Biochemist: A methionine sits among acidic side chains on one helix of our target, a Knr4/Smi1-like domain-containing protein from Nocardiaceae. Facing it is a 70-residue minibinder.

The target sequence is: MRVAPWICSSLTTTIRSPKRAVVSSDVAHSRREVTMQPDVQLSEPITRSSTPAGSVAEQWVRIAAWLHSHLSPVTIACATPAQIADGAESTGTTWPPELIEFYEQINGFPSEEFVRLLPGRELFDLERVVQEREMELDVYAETNEIEEYEPPEGTTAGTAVFTYTPEFIPFAGLDGYLLFVDTRPGDLYGCVTEFDKVNADDAGPRWVSLSAMLTDLADSLETSSKFDKYWKPTVVDGQLDWKYAP

The starting binder is: EKTPEEYYEEIKEEHKKWTIEELEIFLEILKKANKKFMKQGNKRHLKEVRKLYLLAKYELKKQKRDKKNQ

Computed backbone of the complex, before any changes:
């Protein structure tokens, strides 16, 4: 195995493999994409997401009607009360009512249907929520130990901690690029925030609530306007697709 | 010249070609590099080691899960 030359030149053990590539020169790009210096542990909460036009259920009705009218048939199945209770219990946090209401409407989509309801992310069913959360907690516990990073305690919802915490409930994602509901206490309890497997929660909250996110999504679908700043909905061969439109 | 996204995708694709044992050895190399750069106060290299570590660790977890499900 060949590693980046600058790692090898720092007198670490070199692994010799003629079939391995060495990653080099990524440092400049990585630094440009990563947050500022570590002394910025807390970001200001982003409170500029849309005001919800109604409940999670009401916004889901708009979304489901749009899917039915514009796409090839998709499977919409909700979670049972027992599934929701088991999911919440397994996370050990108090779920906001909107997160419970969300799973009462939709428990993910079948993977074989490839439903792209969100740009770049799949909706998780409850089993996947638990699995993804456990994986993220495990990875970041090890990373924190290696870096000797002590996350701050007693933080409120919407504040960046630059790690994964038990209070983050991931409901959508792809390859470690997640949306999670933040169940920490505070004014932004229940906000929706981005998580990146490399940058963690450094981007801060995107919506104040699930109903705010679903309102923006329903508005985008119904009016063909941008969702999440950069994405326009399109329908290609009876399937929803998101076009990057900065 | 490659965009940042293209570069990270190449790293991810390269890690998928590695065995569980090779990923584990790479992670140990990165841990040793991390200790060295921490002593030096080399923040630039620490950020890159962190990124490489996380990418490889996620791939290792995926491969171990897939092997268990065989």
């Amino acid at each position: 195995m060949r590693v980046a030359p600058w790692i090898c030149s720092s007198l670490t053990t070199t692994i010799r493999s003629p079939k391995r590539a060495v990653v080099s020169s990524d440092v400049a790009h990585s630094r440009r994409e990563v947050t500022m210096q570590p002394d910025v542990q807390l970001s200001e909460p982003i409170t500029r997401s849309s005001t919800p036009a109604g409940s999670v259920a009401e916004q889901w009705v708009r979304i489901a009607a749009w899917l039915h009218s514009h796409l090839s048939p998709v499977t919409i199945a909700c979670a049972t009360p027992a599934q929701i209770a088991d999911g919440a219990e397994s996370t050990g946090t108090t779920w906001p009512p909107e997160l419970i209401e969300f799973y009462e409407q939709i428990n993910g989509f079948p993977s074989e249907e490839f439903v792209r309801l969100l740009p770049g992310r799949e909706l998780f069913d409850l089993e996947r929520v638990v699995q993804e959360r456990e994986m993220e907690l495990d990875v970041y516990a090890e990373t924190n130990e290696i870096e000797e990073y002590e996350p701050p305690e007693g933080t409120t919802a919407g504040t960046a901690v630059f790690t994964y915490t038990p209070e983050f409930i991931p409901f959508a994602g792809l390859d470690g690029y997640l949306l999670f509901v933040d169940t920490r206490p505070g004014d932004l309890y229940g906000c929706v925030t981005e998580f990146d497997k490399v940058n963690a929660d450094d981007a801060g909250p995107r919506w104040v609530s699930l109903s705010a996110m679903l309102t923006d999504l329903a508005d985008s679908l119904e009016t063909s306007s941008k969702f999440d700043k950069y994405w326009k909905p399109t329908v290609v061969d009876g399937q929803l697709d998101w076009k990057y439109a900065p | 010249e490659k965009t940042p996204e293209e570069y990270y995708e190449e790293i991810k694709e390269e890690h998928k070609k590695w065995t569980i044992e090779e990923l584990e050895i790479f992670l140990e190399i990165l841990k040793k590099a991390n200790k060295k750069f921490m002593k030096q106060g080399n923040k630039r290299h620490l950020k890159e080691v962190r990124k490489l570590y996380l990418l490889a660790k996620y791939e290792l977890k995926k491969q171990k899960r897939d092997k268990k499900n065989q």

Structural biologist: The structures and every shift in binding are computed, with no measurement to confirm them. The binder has three helices, and the third lies against that methionine, the target's Met135. Each round edits the incumbent, meaning the best binder so far, and is compared with it.

Biochemist: Are isoleucine 11 to arginine, alanine 33 to valine and lysine 61 to arginine likely to strengthen binding?

Structural biologist: No, they probably weaken it. On helix 3, Arg61 keeps the lysine's salt bridge to target Asp138 and its packing against Met135 and Val139. Neither other new side chain holds a contact. The binder shifts, but the contacts offer no clear cause.

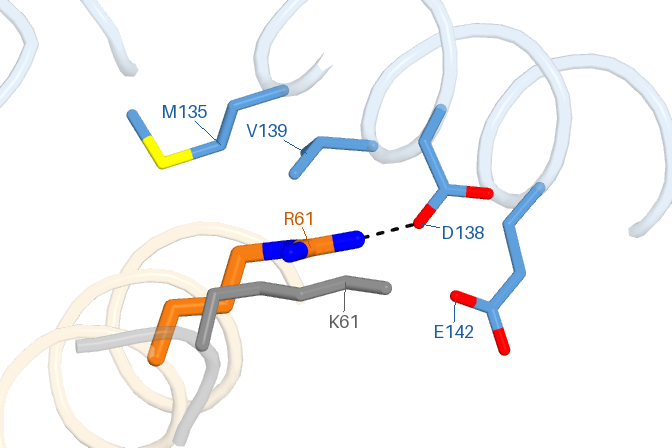
Lysine 61 to arginine, with the old side chain gray, the new one orange, and target Met135, Asp138 and Val139 blue. Throughout, dashed lines are the polar contacts of just the one model drawn; the text goes by what most predictions agree on, which may be fewer bonds.

Biochemist: Might glutamate 5 to proline with isoleucine 11 to valine bind more poorly?

Structural biologist: No, predicted binding is similar, so the incumbent stays. Both helix 1 positions gain contacts, Pro5 with target Val34 and Val11 with target Val3, but these small hydrophobic patches apparently add little.

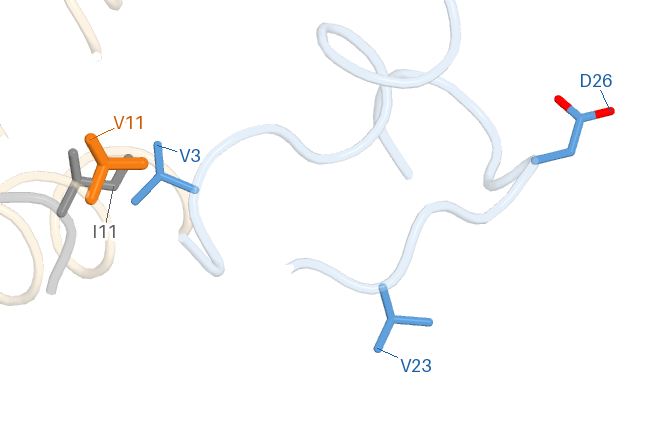
Isoleucine 11 to valine, with target Val3, Val23 and Asp26.

Biochemist: Label isoleucine 25 to methionine with tyrosine 58 to threonine: gain, loss or neutral?

Structural biologist: A large predicted loss, with no reliable placement of the binder. Ile25 has no lasting contact to lose, whereas Tyr58, on helix 3, nestles among target Met135, Glu136, Val139 and Lys197 and hydrogen-bonds to Glu136. Short, branched threonine may fit there badly, though the edits aren't separated.

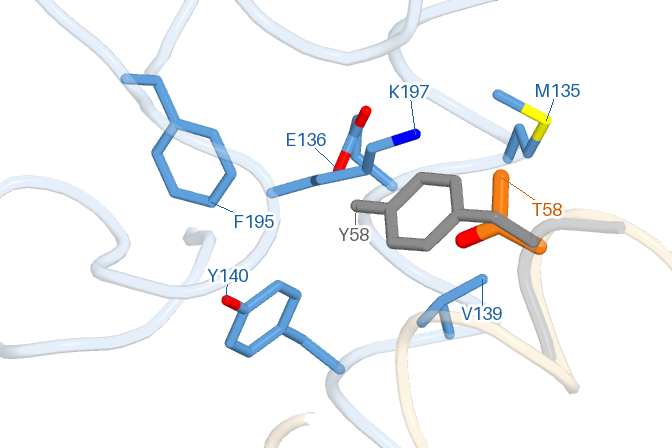
Tyrosine 58 to threonine, overlaid on the earlier pose, with target Met135, Glu136, Val139 and Lys197.

Biochemist: What happens to affinity with tryptophan 18 to glutamine and isoleucine 25 to leucine?

Structural biologist: Predicted affinity holds steady. The binder's loop residue Trp18 rests on target Met1, which Gln18 and Leu25 only graze. That packing seems dispensable, and the starting design remains the incumbent.

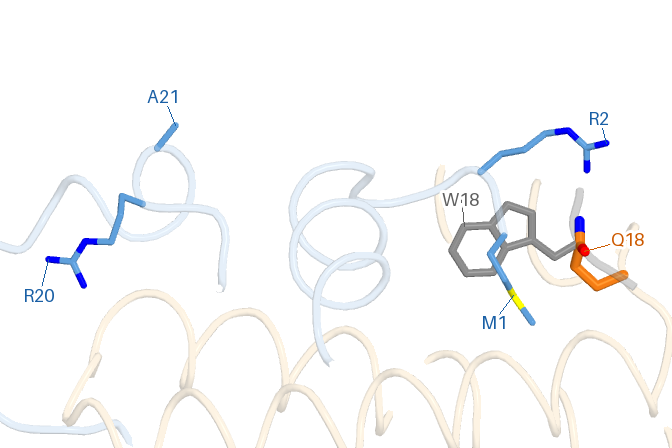
Tryptophan 18 to glutamine, with target Met1 and Arg2.

Biochemist: Should I expect tyrosine 7 to isoleucine and leucine 52 to phenylalanine to leave binding intact, or change it?

Structural biologist: Expect a large change for the better, making this the incumbent. On helix 1, Tyr7's packing against target Val23 and Ser24 disappears, and neither new side chain holds a contact, so the benefit looks indirect. The binder resettles: Lys16 pairs with target Asp175, Arg50 gains contacts with target Thr143 and Asn144, and Lys12 escapes the like charge of target Lys197.

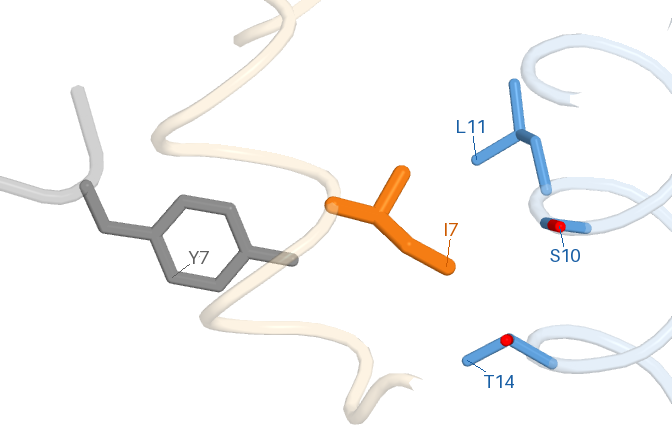
Tyrosine 7 to isoleucine, the old binder overlaid on the new pose, with target Ser10, Leu11 and Thr14.

Biochemist: Are leucine 30 to phenylalanine and lysine 51 to arginine likely to tighten binding?

Structural biologist: No, they probably weaken it greatly, and no dependable pose emerges. In the incumbent, Leu30 on helix 2 has no stable contact, and Lys51 on helix 3 only brushes target Val198 and Asn199. Those contacts don't explain the loss.

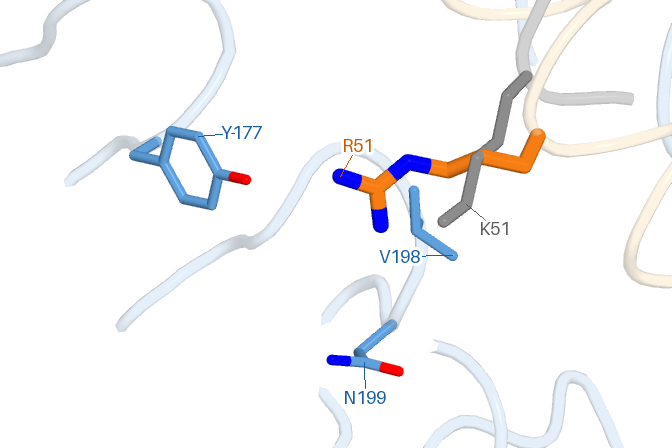
Lysine 51 to arginine, with target Tyr177, Val198 and Asn199.

Biochemist: Might tyrosine 58 to leucine with arginine 65 to glutamate bind less well?

Structural biologist: Yes, far poorer binding is expected, with the binder's placement uncertain. The incumbent's Tyr58 now hydrogen-bonds to target Glu132 and the Gly176 backbone, which leucine's side chain cannot do. Further along helix 3, Arg65 forms a salt bridge with that same Glu132, which glutamate would repel. Either edit could be responsible.

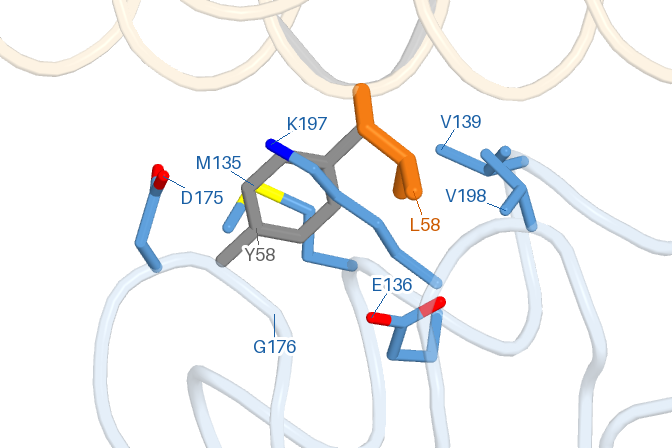
Tyrosine 58 to leucine, overlaid on the earlier pose, with target Met135, Glu136, Gly176 and Lys197.

Biochemist: Gain, loss or neutral for glutamate 22 to methionine, arginine 50 to aspartate and arginine 65 to valine?

Structural biologist: A large computed loss, again without a trustworthy pose. Glu22 hardly meets the target, but Arg50, on helix 3, pairs with target Glu147 and hydrogen-bonds to Asn144 and the Phe162 backbone. Aspartate is shorter and oppositely charged, and valine cannot replace Arg65's salt bridge. Removing both positive charges plausibly suits this acidic surface poorly.

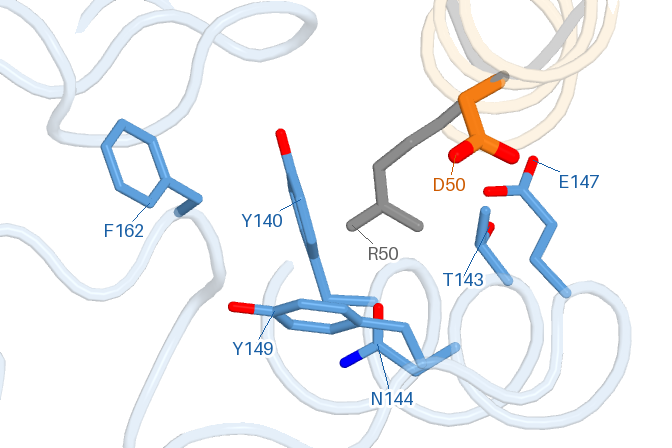
Arginine 50 to aspartate, overlaid on the earlier pose, with target Asn144, Glu147 and Phe162.

Biochemist: How does affinity respond to lysine 51 to arginine and glutamate 59 to lysine?

Structural biologist: Predicted affinity falls sharply. Replacing Glu59 on helix 3 removes a like charge near target Asp175, but Lys59 finds no partner, and Arg51 merely skims target Val198. The binder moves, separating its Lys16 from target Asp175 and its Arg50 from target Asn144. Both variants carrying Arg51 fare badly, which casts suspicion on it without isolating it.

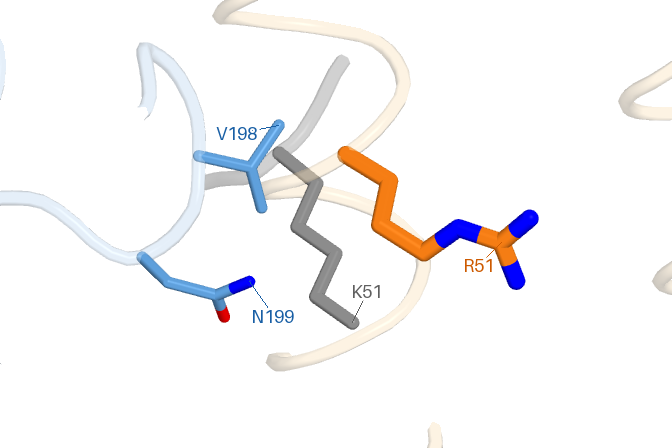
Lysine 51 to arginine, with target Val198 and Asn199.

Biochemist: Should arginine 44 to methionine and arginine 65 to methionine preserve binding or change it?

Structural biologist: The prediction is a change much for the worse. Met44, on helix 3, picks up a contact with target Ser25, but Met65 loses the arginine's bonds to target Gln131 and Glu132. The binder's Lys16 salt bridge goes too, and the new packing apparently cannot compensate.

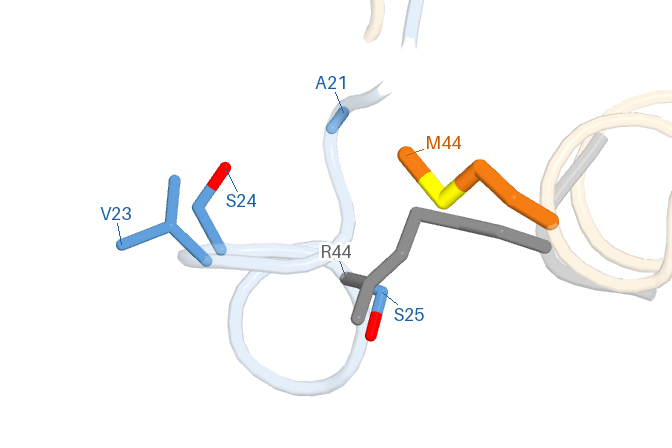
Arginine 44 to methionine, with target Val23, Ser24 and Ser25.

Biochemist: Are isoleucine 11 to alanine, glutamate 22 to leucine and phenylalanine 37 to tryptophan likely to strengthen binding?

Structural biologist: No, they probably weaken it. On helix 2, Trp37 gains packing against target Trp6, while Leu22 loses a faint contact with target Met1, which Ala11 now grazes. The pose moves, but these contacts leave the decline unexplained.

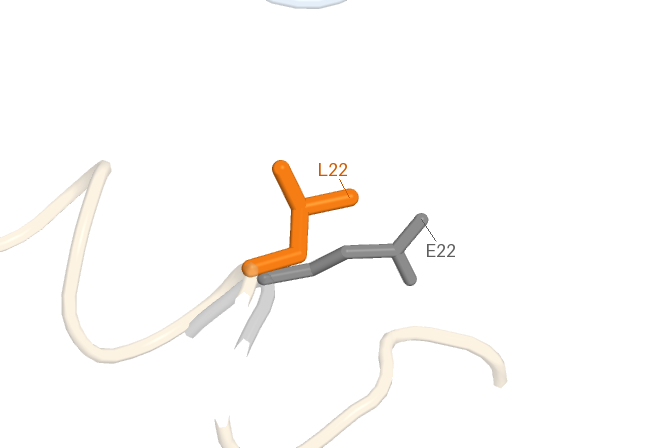
Glutamate 22 to leucine, the old binder overlaid on the new pose, with no target residue near enough to draw.

Biochemist: Might tyrosine 8 to methionine, glutamate 22 to leucine and phenylalanine 37 to aspartate give poorer binding?

Structural biologist: Yes, much poorer binding is expected. None of these positions does more than brush the target, before or after. Yet the binder shifts, losing Lys16's salt bridge and Arg50's hydrogen bonds to target Asn144 and Phe162, so the harm may come through its positioning.

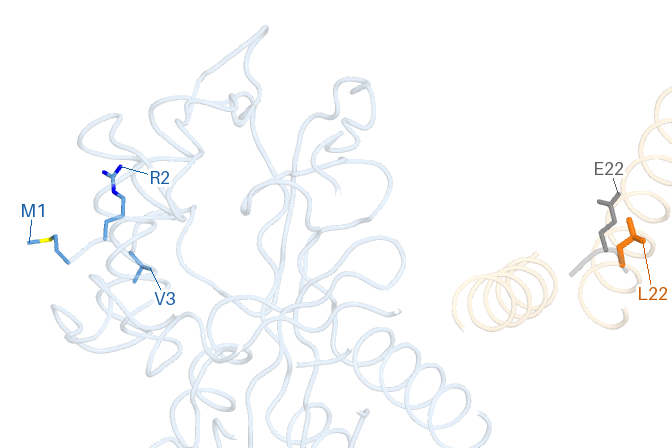
Glutamate 22 to leucine, with target Met1, Arg2 and Val3.

Biochemist: How would you label isoleucine 7 to asparagine with lysine 16 to asparagine: gain, loss or neutral?

Structural biologist: A large predicted loss. Position 7 holds no contact either way, but uncharged Asn16 gives up the salt bridge from helix 1 to target Asp175. The binder's Arg50 also loses target Thr143, Asn144 and Phe162. The missing charge is a plausible cause, though position 7 may influence the pose.

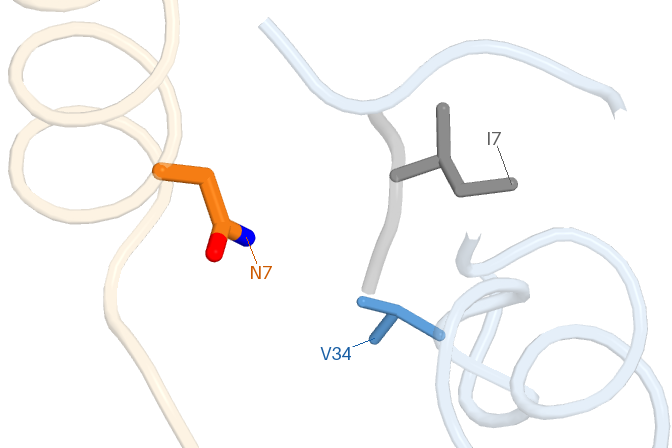
Isoleucine 7 to asparagine, the old binder overlaid on the new pose, with target Val34.

Biochemist: What happens to affinity with phenylalanine 52 to leucine and lysine 57 to leucine?

Structural biologist: Predicted affinity rises, and this becomes the incumbent. On helix 3, Leu57 gives up the lysine's salt bridge to target Glu142 but still lies against Val139 and Glu142, so nonpolar packing seems sufficient there. Binder Tyr58 also gains contact with target Val139. Position 52 returns to its starting leucine, still without a lasting contact, suggesting that the phenylalanine is unnecessary.

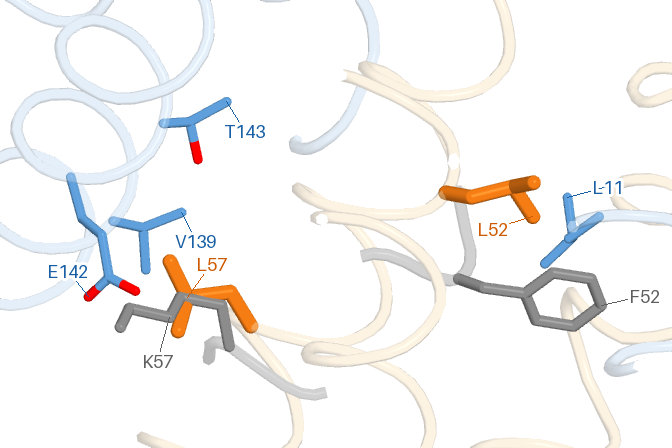
Lysine 57 to leucine and phenylalanine 52 to leucine, with target Leu11, Val139, Glu142 and Thr143.

Biochemist: Should I expect lysine 2 to glutamate, glutamate 48 to phenylalanine and tyrosine 58 to phenylalanine to leave binding intact, or change it?

Structural biologist: Expect a change for the better, and all three carry forward. Phe58 loses the tyrosine's hydrogen bonds but keeps its packing against target Met135, Glu136, Val139, Asp175, Gly176 and Lys197, so the hydroxyl appears dispensable. Glu2 only grazes the target and Phe48 has no lasting contact. No single edit can take the credit.

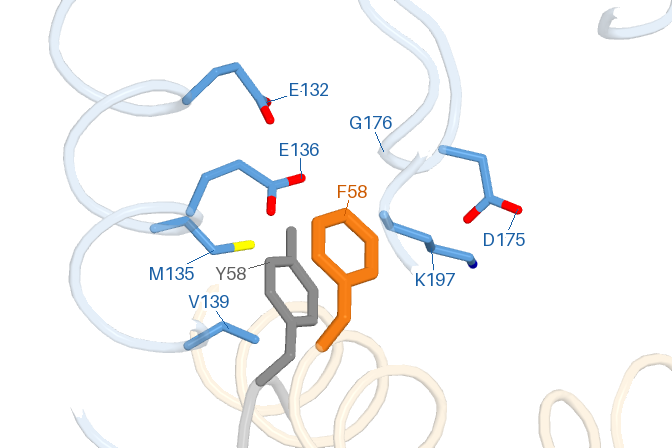
Tyrosine 58 to phenylalanine, with target Glu132, Met135, Val139, Gly176 and Lys197.

Biochemist: Are glutamate 13 to valine, leucine 54 to methionine and arginine 65 to proline likely to improve binding?

Structural biologist: No, they probably weaken it severely. Position 13 stays out of contact. Leu54, on helix 3, fits against target Tyr140, Thr143 and Val198, and methionine loses Val198. Pro65 forfeits the salt bridge to target Glu132 and, lacking a backbone amide hydrogen, may also disturb its own helix.

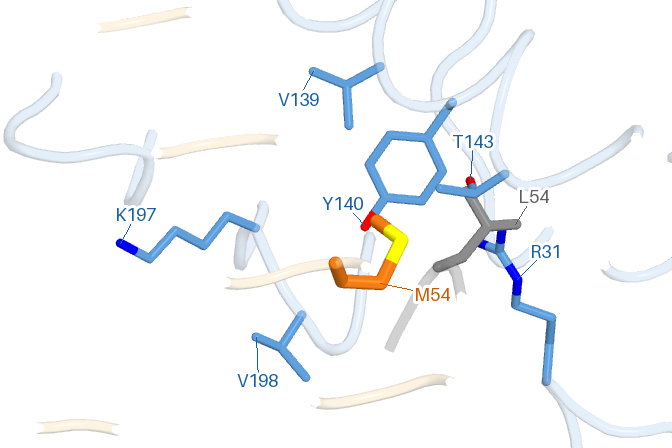
Leucine 54 to methionine, with target Tyr140, Thr143 and Val198.

Biochemist: Might glutamate 13 to leucine, leucine 52 to methionine and phenylalanine 58 to asparagine bind more poorly?

Structural biologist: No, computed binding is similar, and the incumbent stays. Leu13 and Met52 hold no contacts. Asn58 loses much of the ring's packing but retains target Lys197 and hydrogen-bonds to Glu136, while binder Lys51 gains a hydrogen bond to target Asn199. Polar contacts may therefore stand in for the ring.

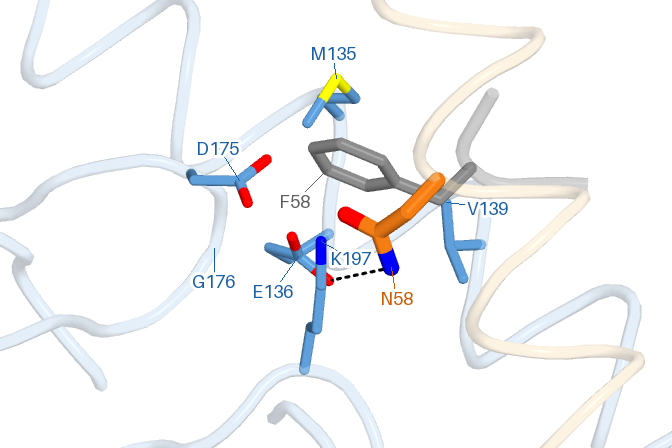
Phenylalanine 58 to asparagine, with target Met135, Glu136 and Lys197.

Biochemist: Is glutamate 10 to serine with tryptophan 18 to phenylalanine a gain, a loss or neutral?

Structural biologist: Neutral, by prediction, so neither is kept. Position 10, on helix 1, has no stable contact either way, and the loop's aromatic residue trades target Val23 for Val3. That loop again seems tolerant.

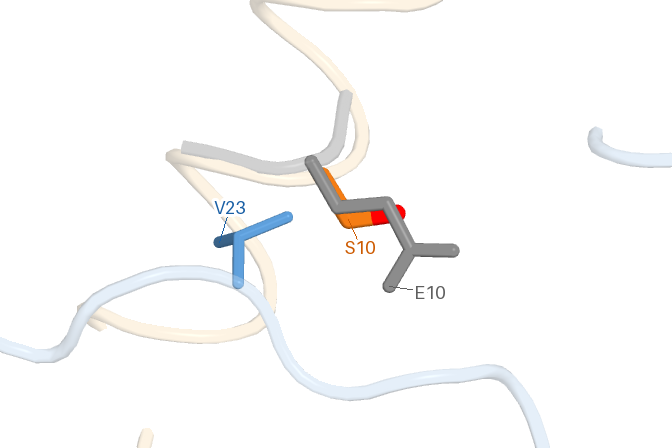
Glutamate 10 to serine, the old binder overlaid on the new pose, with target Val23.

Biochemist: Which design comes out best overall?

Structural biologist: The one carrying lysine 2 to glutamate, tyrosine 7 to isoleucine, glutamate 48 to phenylalanine, lysine 57 to leucine and tyrosine 58 to phenylalanine. It is predicted to bind far better than the start, with a confidently modelled interface.

Its sequence is: EETPEEIYEEIKEEHKKWTIEELEIFLEILKKANKKFMKQGNKRHLKFVRKLYLLALFELKKQKRDKKNQ

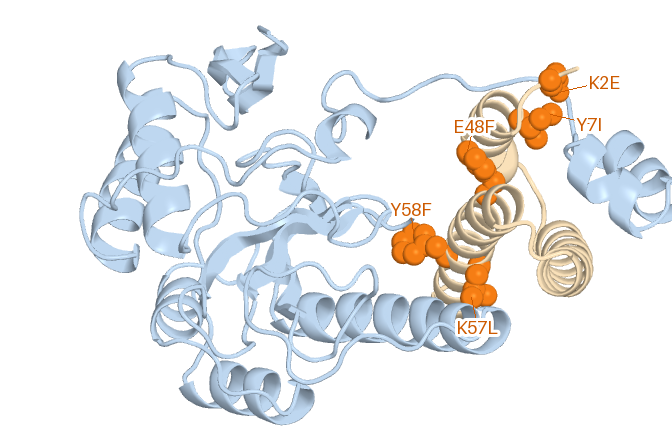
The whole final complex, with the target pale blue, the binder pale orange and side chains that differ from the start as orange spheres.

Biochemist: So what does this target want from a binder?

Structural biologist: The predictions favor a helix 3 with a hydrophobic middle: Leu54, Leu57 and Phe58 covering the target's Met135, Val139, Tyr140 and Val198. Position 58 takes an aromatic ring, with asparagine tolerated in one setting. Around that patch they favor positive charges on the binder, with Lys16, Arg50 and Arg65 meeting target Asp175, Glu147 and Glu132 respectively. Isoleucine at binder position 7 accompanies the favored pose.

They disfavor variants that remove those charges, put threonine or leucine at 58, or put arginine at 51, although each of those edits comes with others. Extra packing near the target's N-terminus brings no reliable predicted gain, and even edits outside the interface deserve caution if they pull the binder's Lys16 and Arg50 from their partners.